User: The target is a four helix bundle protein from Bacteroidota, possibly one domain of it, and the binder is a nanobody.

Target sequence: MAKIEKFEDLEIWNKSREICIDIETFFETTNLGKRFSMKDQMDRSSGSIMDNIAEGFERNGNREFVNFLSFSKGSCGELKSQLYRALDKNLISQSEFDNLSVKIELVKNKIGAFMKYLNSTEIKGLKFNNKQ

Starting nanobody: EVQVVESGGGLVQPGGSLRLSCAASGFTSDTRIYAMGWYRQAPGNQHERVAIISLFQSTNYPDSVKGRFTISRDNAKNTGYLQMNSLKSEDTAVYYCATRAYRRHHPPEQYWGQGTQVTVSS

Computed backbone of the complex, before any changes:
Amino acid sequence: MAKIEKFEDLEIWNKSREICIDIETFFETTNLGKRFSMKDQMDRSSGSIMDNIAEGFERNGNREFVNFLSFSKGSCGELKSQLYRALDKNLISQSEFDNLSVKIELVKNKIGAFMKYLNSTEIKGLKFNNKQ
Amino acid sequence: EVQVVESGGGLVQPGGSLRLSCAASGFTSDTRIYAMGWYRQAPGNQHERVAIISLFQSTNYPDSVKGRFTISRDNAKNTGYLQMNSLKSEDTAVYYCATRAYRRHHPPEQYWGQGTQVTVSS
């Protein structure tokens, strides 16, 4: 069983970090990087997936954590929508869209599954066990 | 220990071709190489990126080499390639491979090889 002591130990955070790194590389390898407004929007959306997981983890209580995770899940949808806009503007190829969309959907689904887990542990009255 | 080693440089006449190779090794199993790039530097000039390729095989080139240079990578072998066609004297430079990698709990890093000389001369 993997021990979770800090947000860097969370799979959903690490997978979100992968998306952020991929998005940054995307700006270098496609015409998307030349579109200032879209680049700025996508940087914010991808960062929000990652940052809301970290913030939710640092808050006391599973209810608050679930709330922040819902923001991360929403940001996954926002980023995917922005990928559609980039595709429609011919800034990225269909293959480039497909590759990143698969990763975003995987992360979104893992966040949802983690939210379900946290909701079930609320019945037990447990927060994440952090030894001090 | 991480090593990045270029090979395939040499002397070639204008209009000729060369294929450069970049072998990256020594990474831990938890390391993800998410991009590879080729850079060149002629005496007195700053580094110029001539190609970059992502893990998803997306590529970008500056206008100076577009249509003449092709980057590729073999993700299973951590090896990158630069096919250089229709070479011009202006392409004479030391060519460097750079690999970008990250792992959990560490910042992303860029690792450079020592370079390989490409000389285009009659």

Where do they meet?

Expert: On a mostly helical, acidic surface of the target. It includes Glu18, Asp22 and Glu28, along with hydrophobic Ile21 and positively charged Arg17 and Lys103. The nanobody reaches it with all three binding loops, CDR1, CDR2 and CDR3, plus framework Arg49. Numbering runs sequentially along each chain, with no antibody scheme. All structures and binding effects here are computed predictions, not measurements.

User: The first step changes the binder's Tyr34 to Arg. Is that variant a stronger binder?

Expert: No, it's predicted to be much weaker. Tyr34, in CDR1, rests against the target's Ile21, whereas the arginine variant has no reliable bound arrangement. A charged group is plausibly a poor replacement for an aromatic ring beside a hydrophobic side chain. The starting design remains the running best.

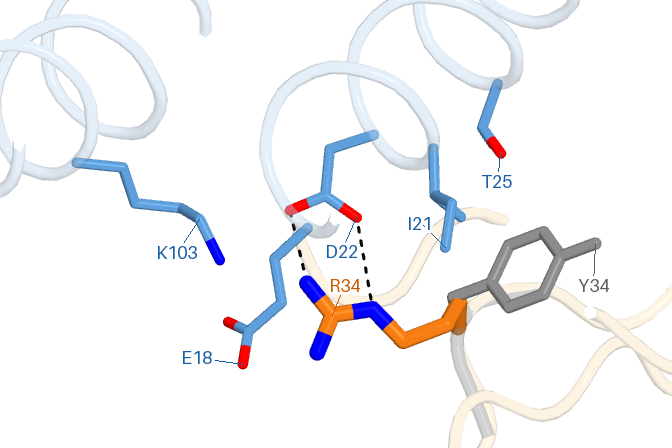
Tyr34 to Arg near target Glu18, Ile21 and Asp22, with the old side chain gray, the new one orange and target residues blue. Dashes in these pictures mark polar contacts in a single prediction; only those that persist from model to model count as bonds in the text.

User: Will Arg100 to Lys let the binder engage the target more strongly?

Expert: No, less strongly, according to the prediction. Both side chains form a salt bridge from CDR3 to the target's Glu28, so charge alone seems insufficient. Arginine's longer reach and broad, hydrogen-bonding tip may suit that carboxylate better.

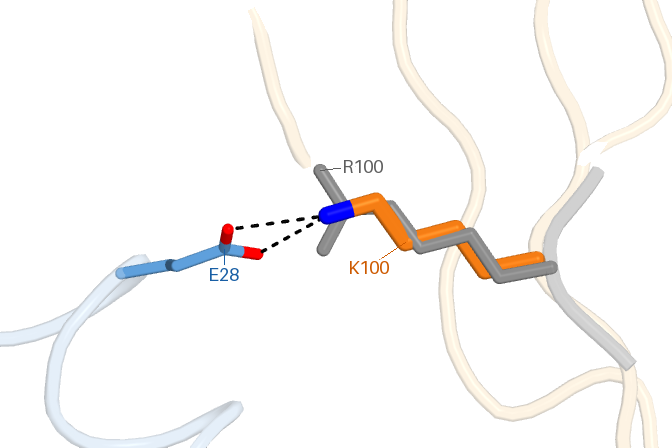
Arg100 to Lys, with target Glu28.

User: How does Asn60 to Ser change affinity for the target?

Expert: It's expected to leave it about unchanged, so Asn60 stays. This CDR2 residue hydrogen-bonds to the backbone of the target's Glu28 and lies against Thr29. Serine keeps only the Thr29 contact, suggesting that the hydrogen bond adds little.

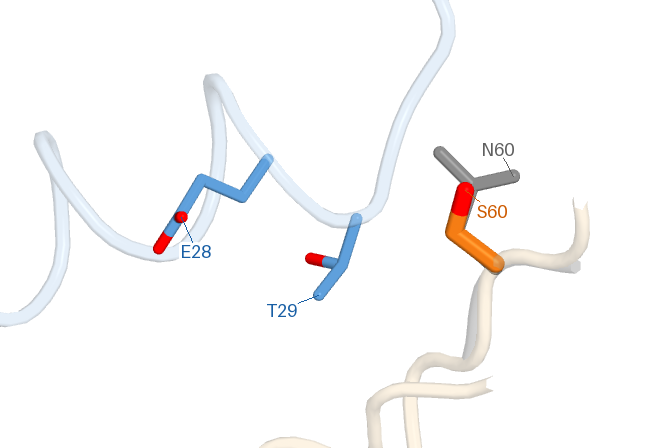
Asn60 to Ser, with target Glu28 and Thr29.

User: Is the His105 to Gly variant a stronger binder?

Expert: No, it's predicted to bind about as well, and isn't kept. His105, in CDR3, leans on the target's Glu8, while glycine only grazes Arg17. The binder's neighboring Arg104 gains a salt bridge to the target's Glu11, which may offset the lost packing.

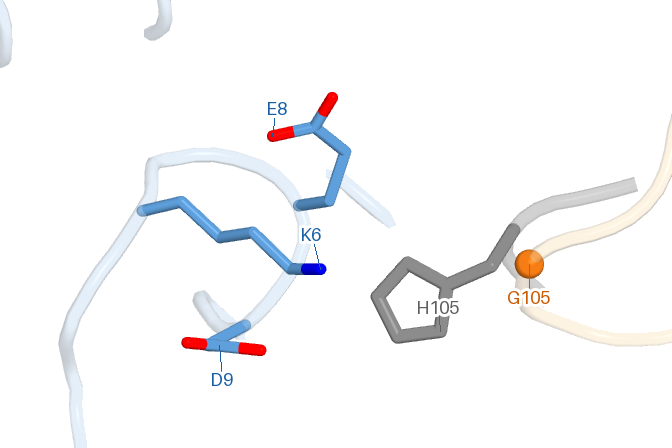
His105 to Gly, with target Lys6, Glu8 and Asp9.

User: Will Tyr102 to Phe make the binder hold on more strongly?

Expert: No, about as strongly in the model, so the running best is still the starting design. Either ring at this CDR3 position sits against the target's Glu18 and Ile21. The tyrosine hydroxyl therefore appears dispensable.

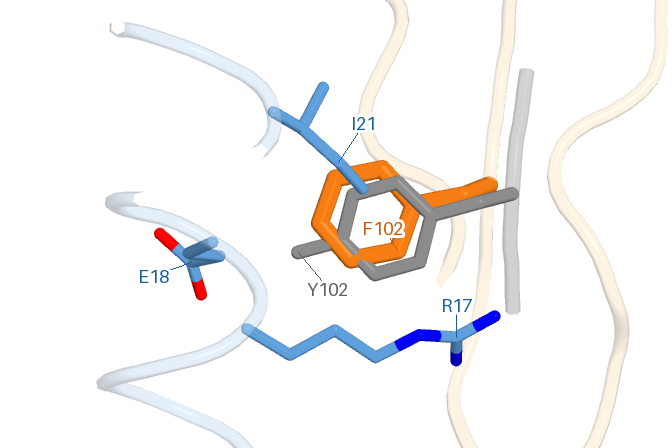
Tyr102 to Phe, with target Arg17, Glu18 and Ile21.

User: How does Tyr102 to Asp change affinity?

Expert: It raises predicted affinity, and this variant becomes the running best. Aspartate still touches the target's Ile21, but puts a negative charge near Glu18, which would ordinarily be unfavorable. Its own contacts don't explain the gain. Elsewhere, the binder's His105 now meets the target's Asp9, and the binder's Pro108 settles against Ile21, so the smaller residue may let CDR3 fit better as a whole.

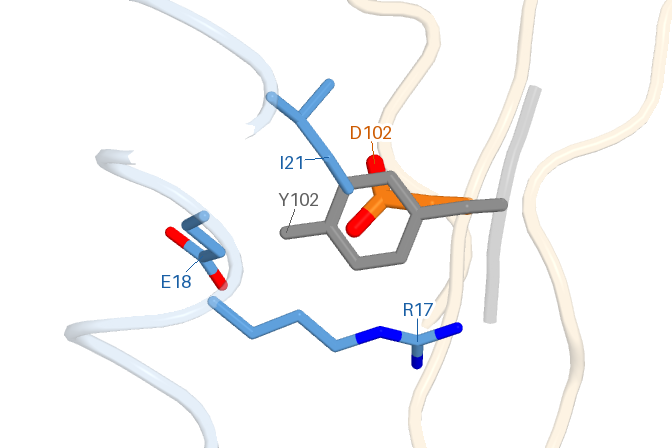
Tyr102 to Asp, with target Arg17, Glu18 and Ile21.

User: With Asp102 in place, is the Arg32 to Tyr variant a stronger binder?

Expert: No, it's computed to be far weaker. In the running best, Arg32 of CDR1 lies against the target's Glu18 and forms salt bridges with both Glu18 and Asp22, despite the target's positive Lys103 nearby. With tyrosine, no dependable complex emerges, probably because a neutral ring cannot replace those charge pairs.

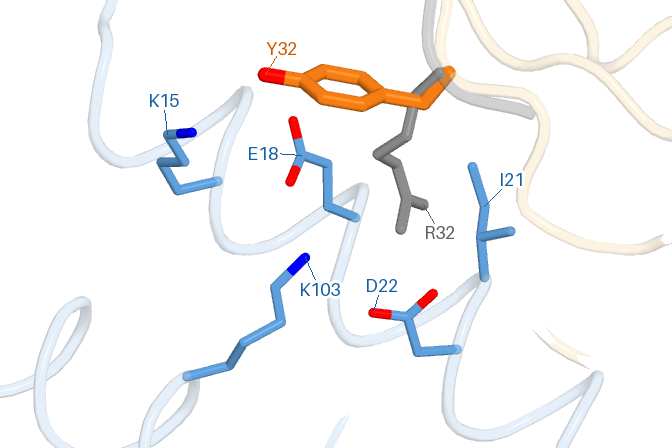
Arg32 to Tyr laid onto the earlier design's pose, with target Glu18, Asp22 and Lys103.

User: Will Pro108 to Ile let the binder engage more strongly?

Expert: Yes, much more strongly by prediction, and the substitution joins Asp102 in the running best. Both proline and isoleucine at this CDR3 position contact the target's Ile21. The branched hydrophobic side chain may cover it better, and removing proline may relax the loop. The binder's His105 also trades its packing against the target's Asp9 for a hydrogen bond to the backbone of Glu8.

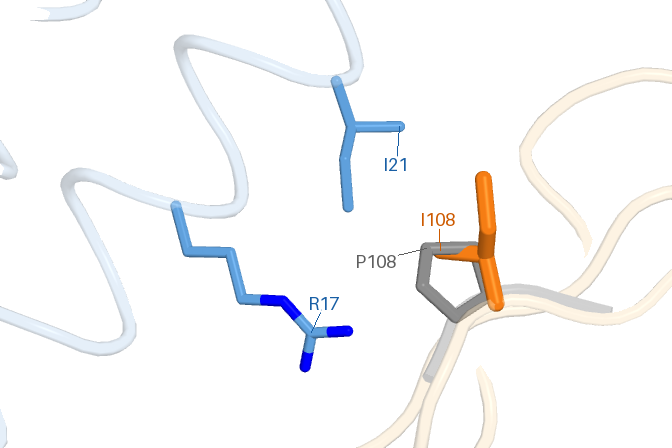
Pro108 to Ile, with target Arg17 and Ile21.

User: What does Thr59 to Ala do to affinity?

Expert: Predicted affinity hardly moves, and Thr59 is retained. Either residue at this CDR2 position only brushes the target's Thr29, so there seems little to gain or lose. The binder's His105 regains its packing against the target's Asp9 and gives up the Glu8 backbone bond, with no evident net effect.

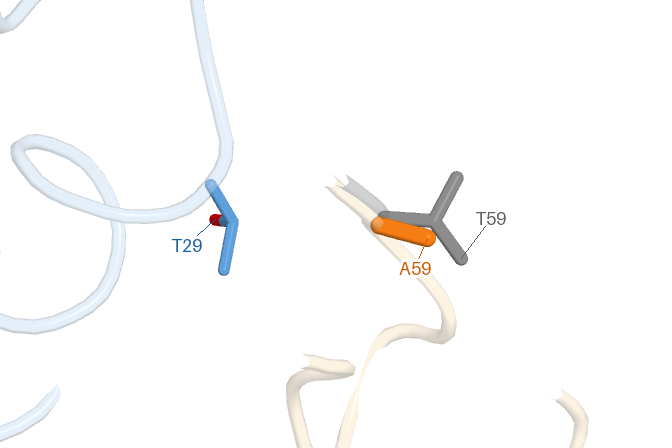
Thr59 to Ala, with target Thr29.

User: Is the Phe56 to Asp variant a stronger binder?

Expert: No, it's expected to be a much weaker one. Phe56, in CDR2, nestles against the target's Asp22, Asn99 and Lys103, and the variant cannot be placed on the target with any certainty. Aspartate removes the broad ring and would bring a negative charge near Asp22, and either could be responsible.

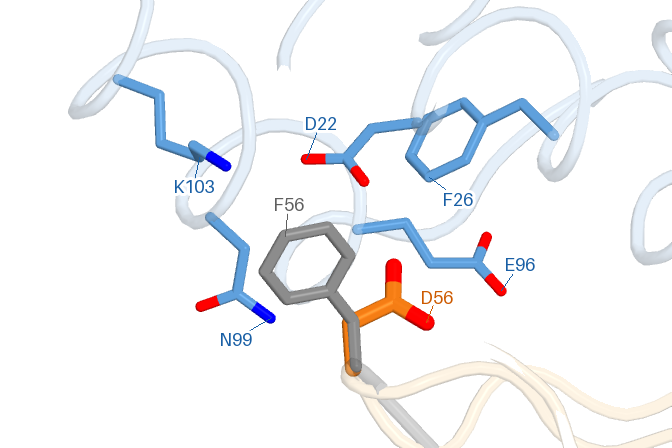
Phe56 to Asp laid onto the earlier design's pose, with target Asp22, Asn99 and Lys103.

User: Will Arg32 to Ser strengthen engagement with the target?

Expert: No, modelled binding weakens sharply. Serine makes no lasting contact, so the salt bridges to the target's Glu18 and Asp22 disappear. The binder's Asp102 is no longer close to Glu18 and pairs with the target's Arg17, while the binder's Arg103 loses its backbone hydrogen bond to that arginine. The new pairing apparently cannot make up for the losses.

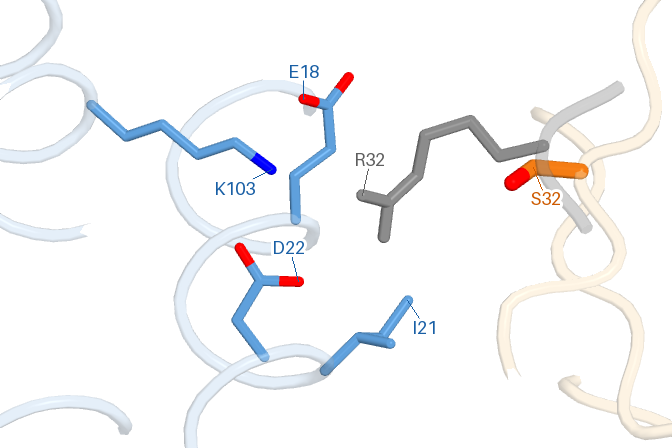
Arg32 to Ser, with target Glu18, Ile21, Asp22 and Lys103.

User: How does Phe56 to Tyr change affinity?

Expert: It's predicted to leave it much the same, so Phe56 stays. Tyrosine still lies against the target's Asp22 and Asn99 and adds a hydrogen bond to Asp22, but loses the Lys103 contact. The binder's His105 also exchanges hydrogen bonds to the target's Glu8 backbone and Asp9 for packing against Asp9. Taken with the aspartate result, this suggests that the aromatic ring is what matters at position 56.

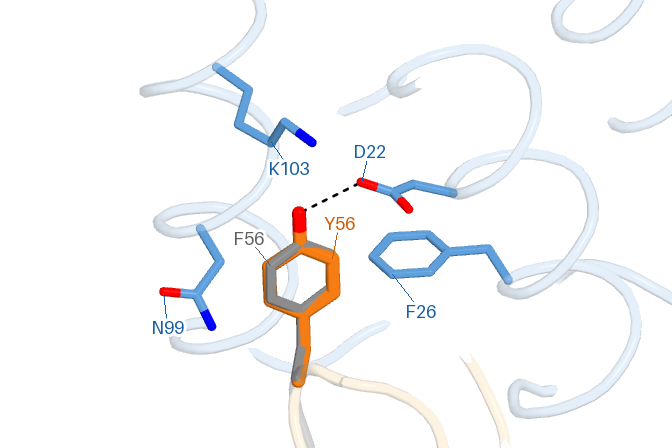
Phe56 to Tyr, with target Asp22, Phe26, Asn99 and Lys103.

User: Does Arg100 to Val make a stronger binder?

Expert: No, a far weaker one in the prediction. Short, uncharged valine cannot form arginine's salt bridge to the target's Glu28, and no convincing binding mode is found. Lysine kept that bridge and cost less in its earlier step, so both charge and side-chain shape seem to count.

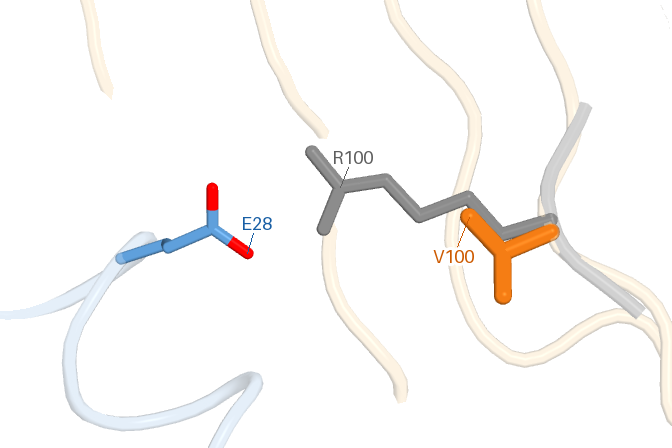
Arg100 to Val laid onto the earlier design's pose, with target Glu28.

User: Will His106 to Tyr let the binder engage the target more strongly?

Expert: No, it's modelled as engaging far less strongly. Either residue at this CDR3 position hydrogen-bonds through its backbone to the target's Arg17. The losses lie elsewhere: the binder's Ile52 comes away from the target's Glu28, and the binder's His105 loses its hydrogen bonds to Asp9 and the Glu8 backbone. The larger ring may disturb how the loop sits.

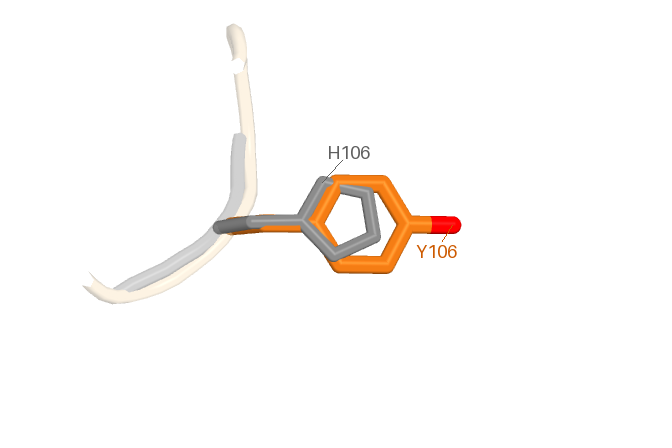
His106 to Tyr, with no target residue close enough to be drawn.

User: How does Arg32 to Tyr affect affinity now that Ile108 is present?

Expert: It again lowers predicted affinity greatly. Tyrosine cannot supply the salt bridges to the target's Glu18 and Asp22, and the variant has no trustworthy placement. The improvement in CDR3 doesn't appear to make this arginine expendable.

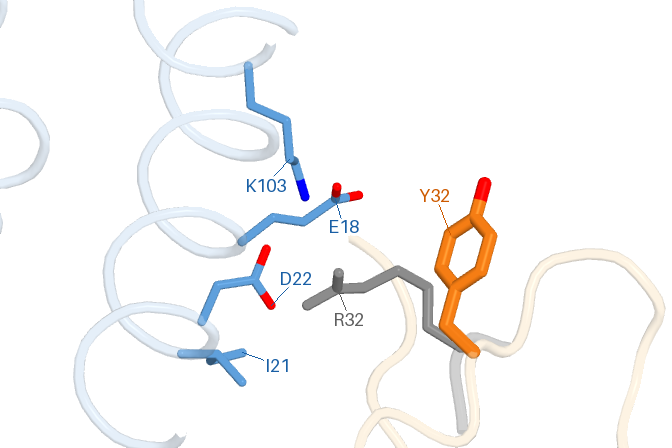
Arg32 to Tyr laid onto the earlier design's pose, with target Glu18, Ile21, Asp22 and Lys103.

User: Is the His106 to Asp variant a stronger binder?

Expert: No, it's predicted to be weaker. The backbone hydrogen bond to the target's Arg17 survives, but the binder's Ile52 again loses contact with the target's Glu28. Since a smaller residue also hurts, bulk alone cannot explain this position. Histidine may support the loop's shape, though the contacts don't show how.

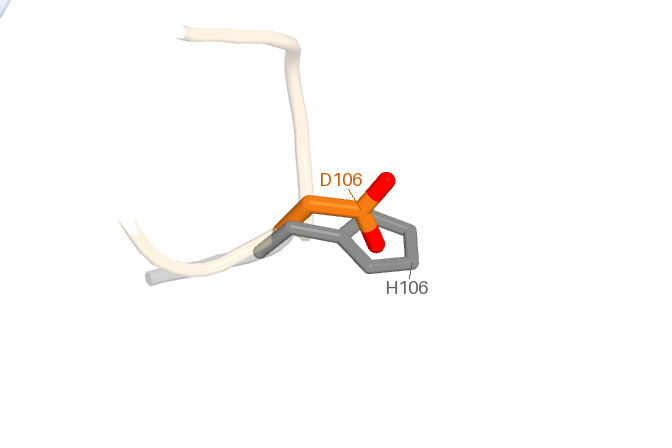
His106 to Asp, with no target residue near enough to appear.

User: Which design is best overall?

Expert: The one carrying Tyr102 to Asp and Pro108 to Ile. It's predicted to bind far better than the starting nanobody, and its interface is modelled with confidence.

Final sequence: EVQVVESGGGLVQPGGSLRLSCAASGFTSDTRIYAMGWYRQAPGNQHERVAIISLFQSTNYPDSVKGRFTISRDNAKNTGYLQMNSLKSEDTAVYYCATRADRRHHPIEQYWGQGTQVTVSS

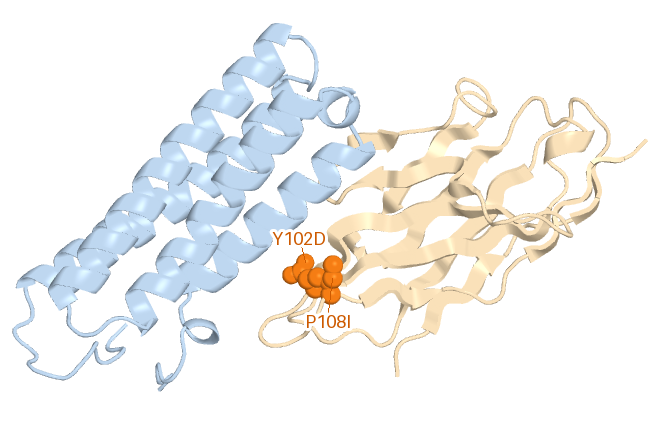
The whole final complex, with the target pale blue, the binder pale orange and the changed side chains, Asp102 and Ile108, as orange spheres.

User: So what does this target want from a binder?

Expert: The predictions favor arginines facing its acidic residues, with binder Arg32 at target Glu18 and Asp22, and binder Arg100 at Glu28. They favor hydrophobic cover for the target's Ile21, supplied by Tyr34 and Ile108, and an aromatic ring at binder position 56, where Phe and Tyr serve about equally. In CDR3, they prefer Asp to Tyr at 102 and His to Tyr or Asp at 106, possibly for the sake of loop fit.

Binder positions 59, 60 and 105 each tolerate the smaller residue tried, without benefit. The predictions argue against replacing Arg32 or Arg100, even with lysine at 100, and against exchanging the rings at 34 and 56 for charged side chains.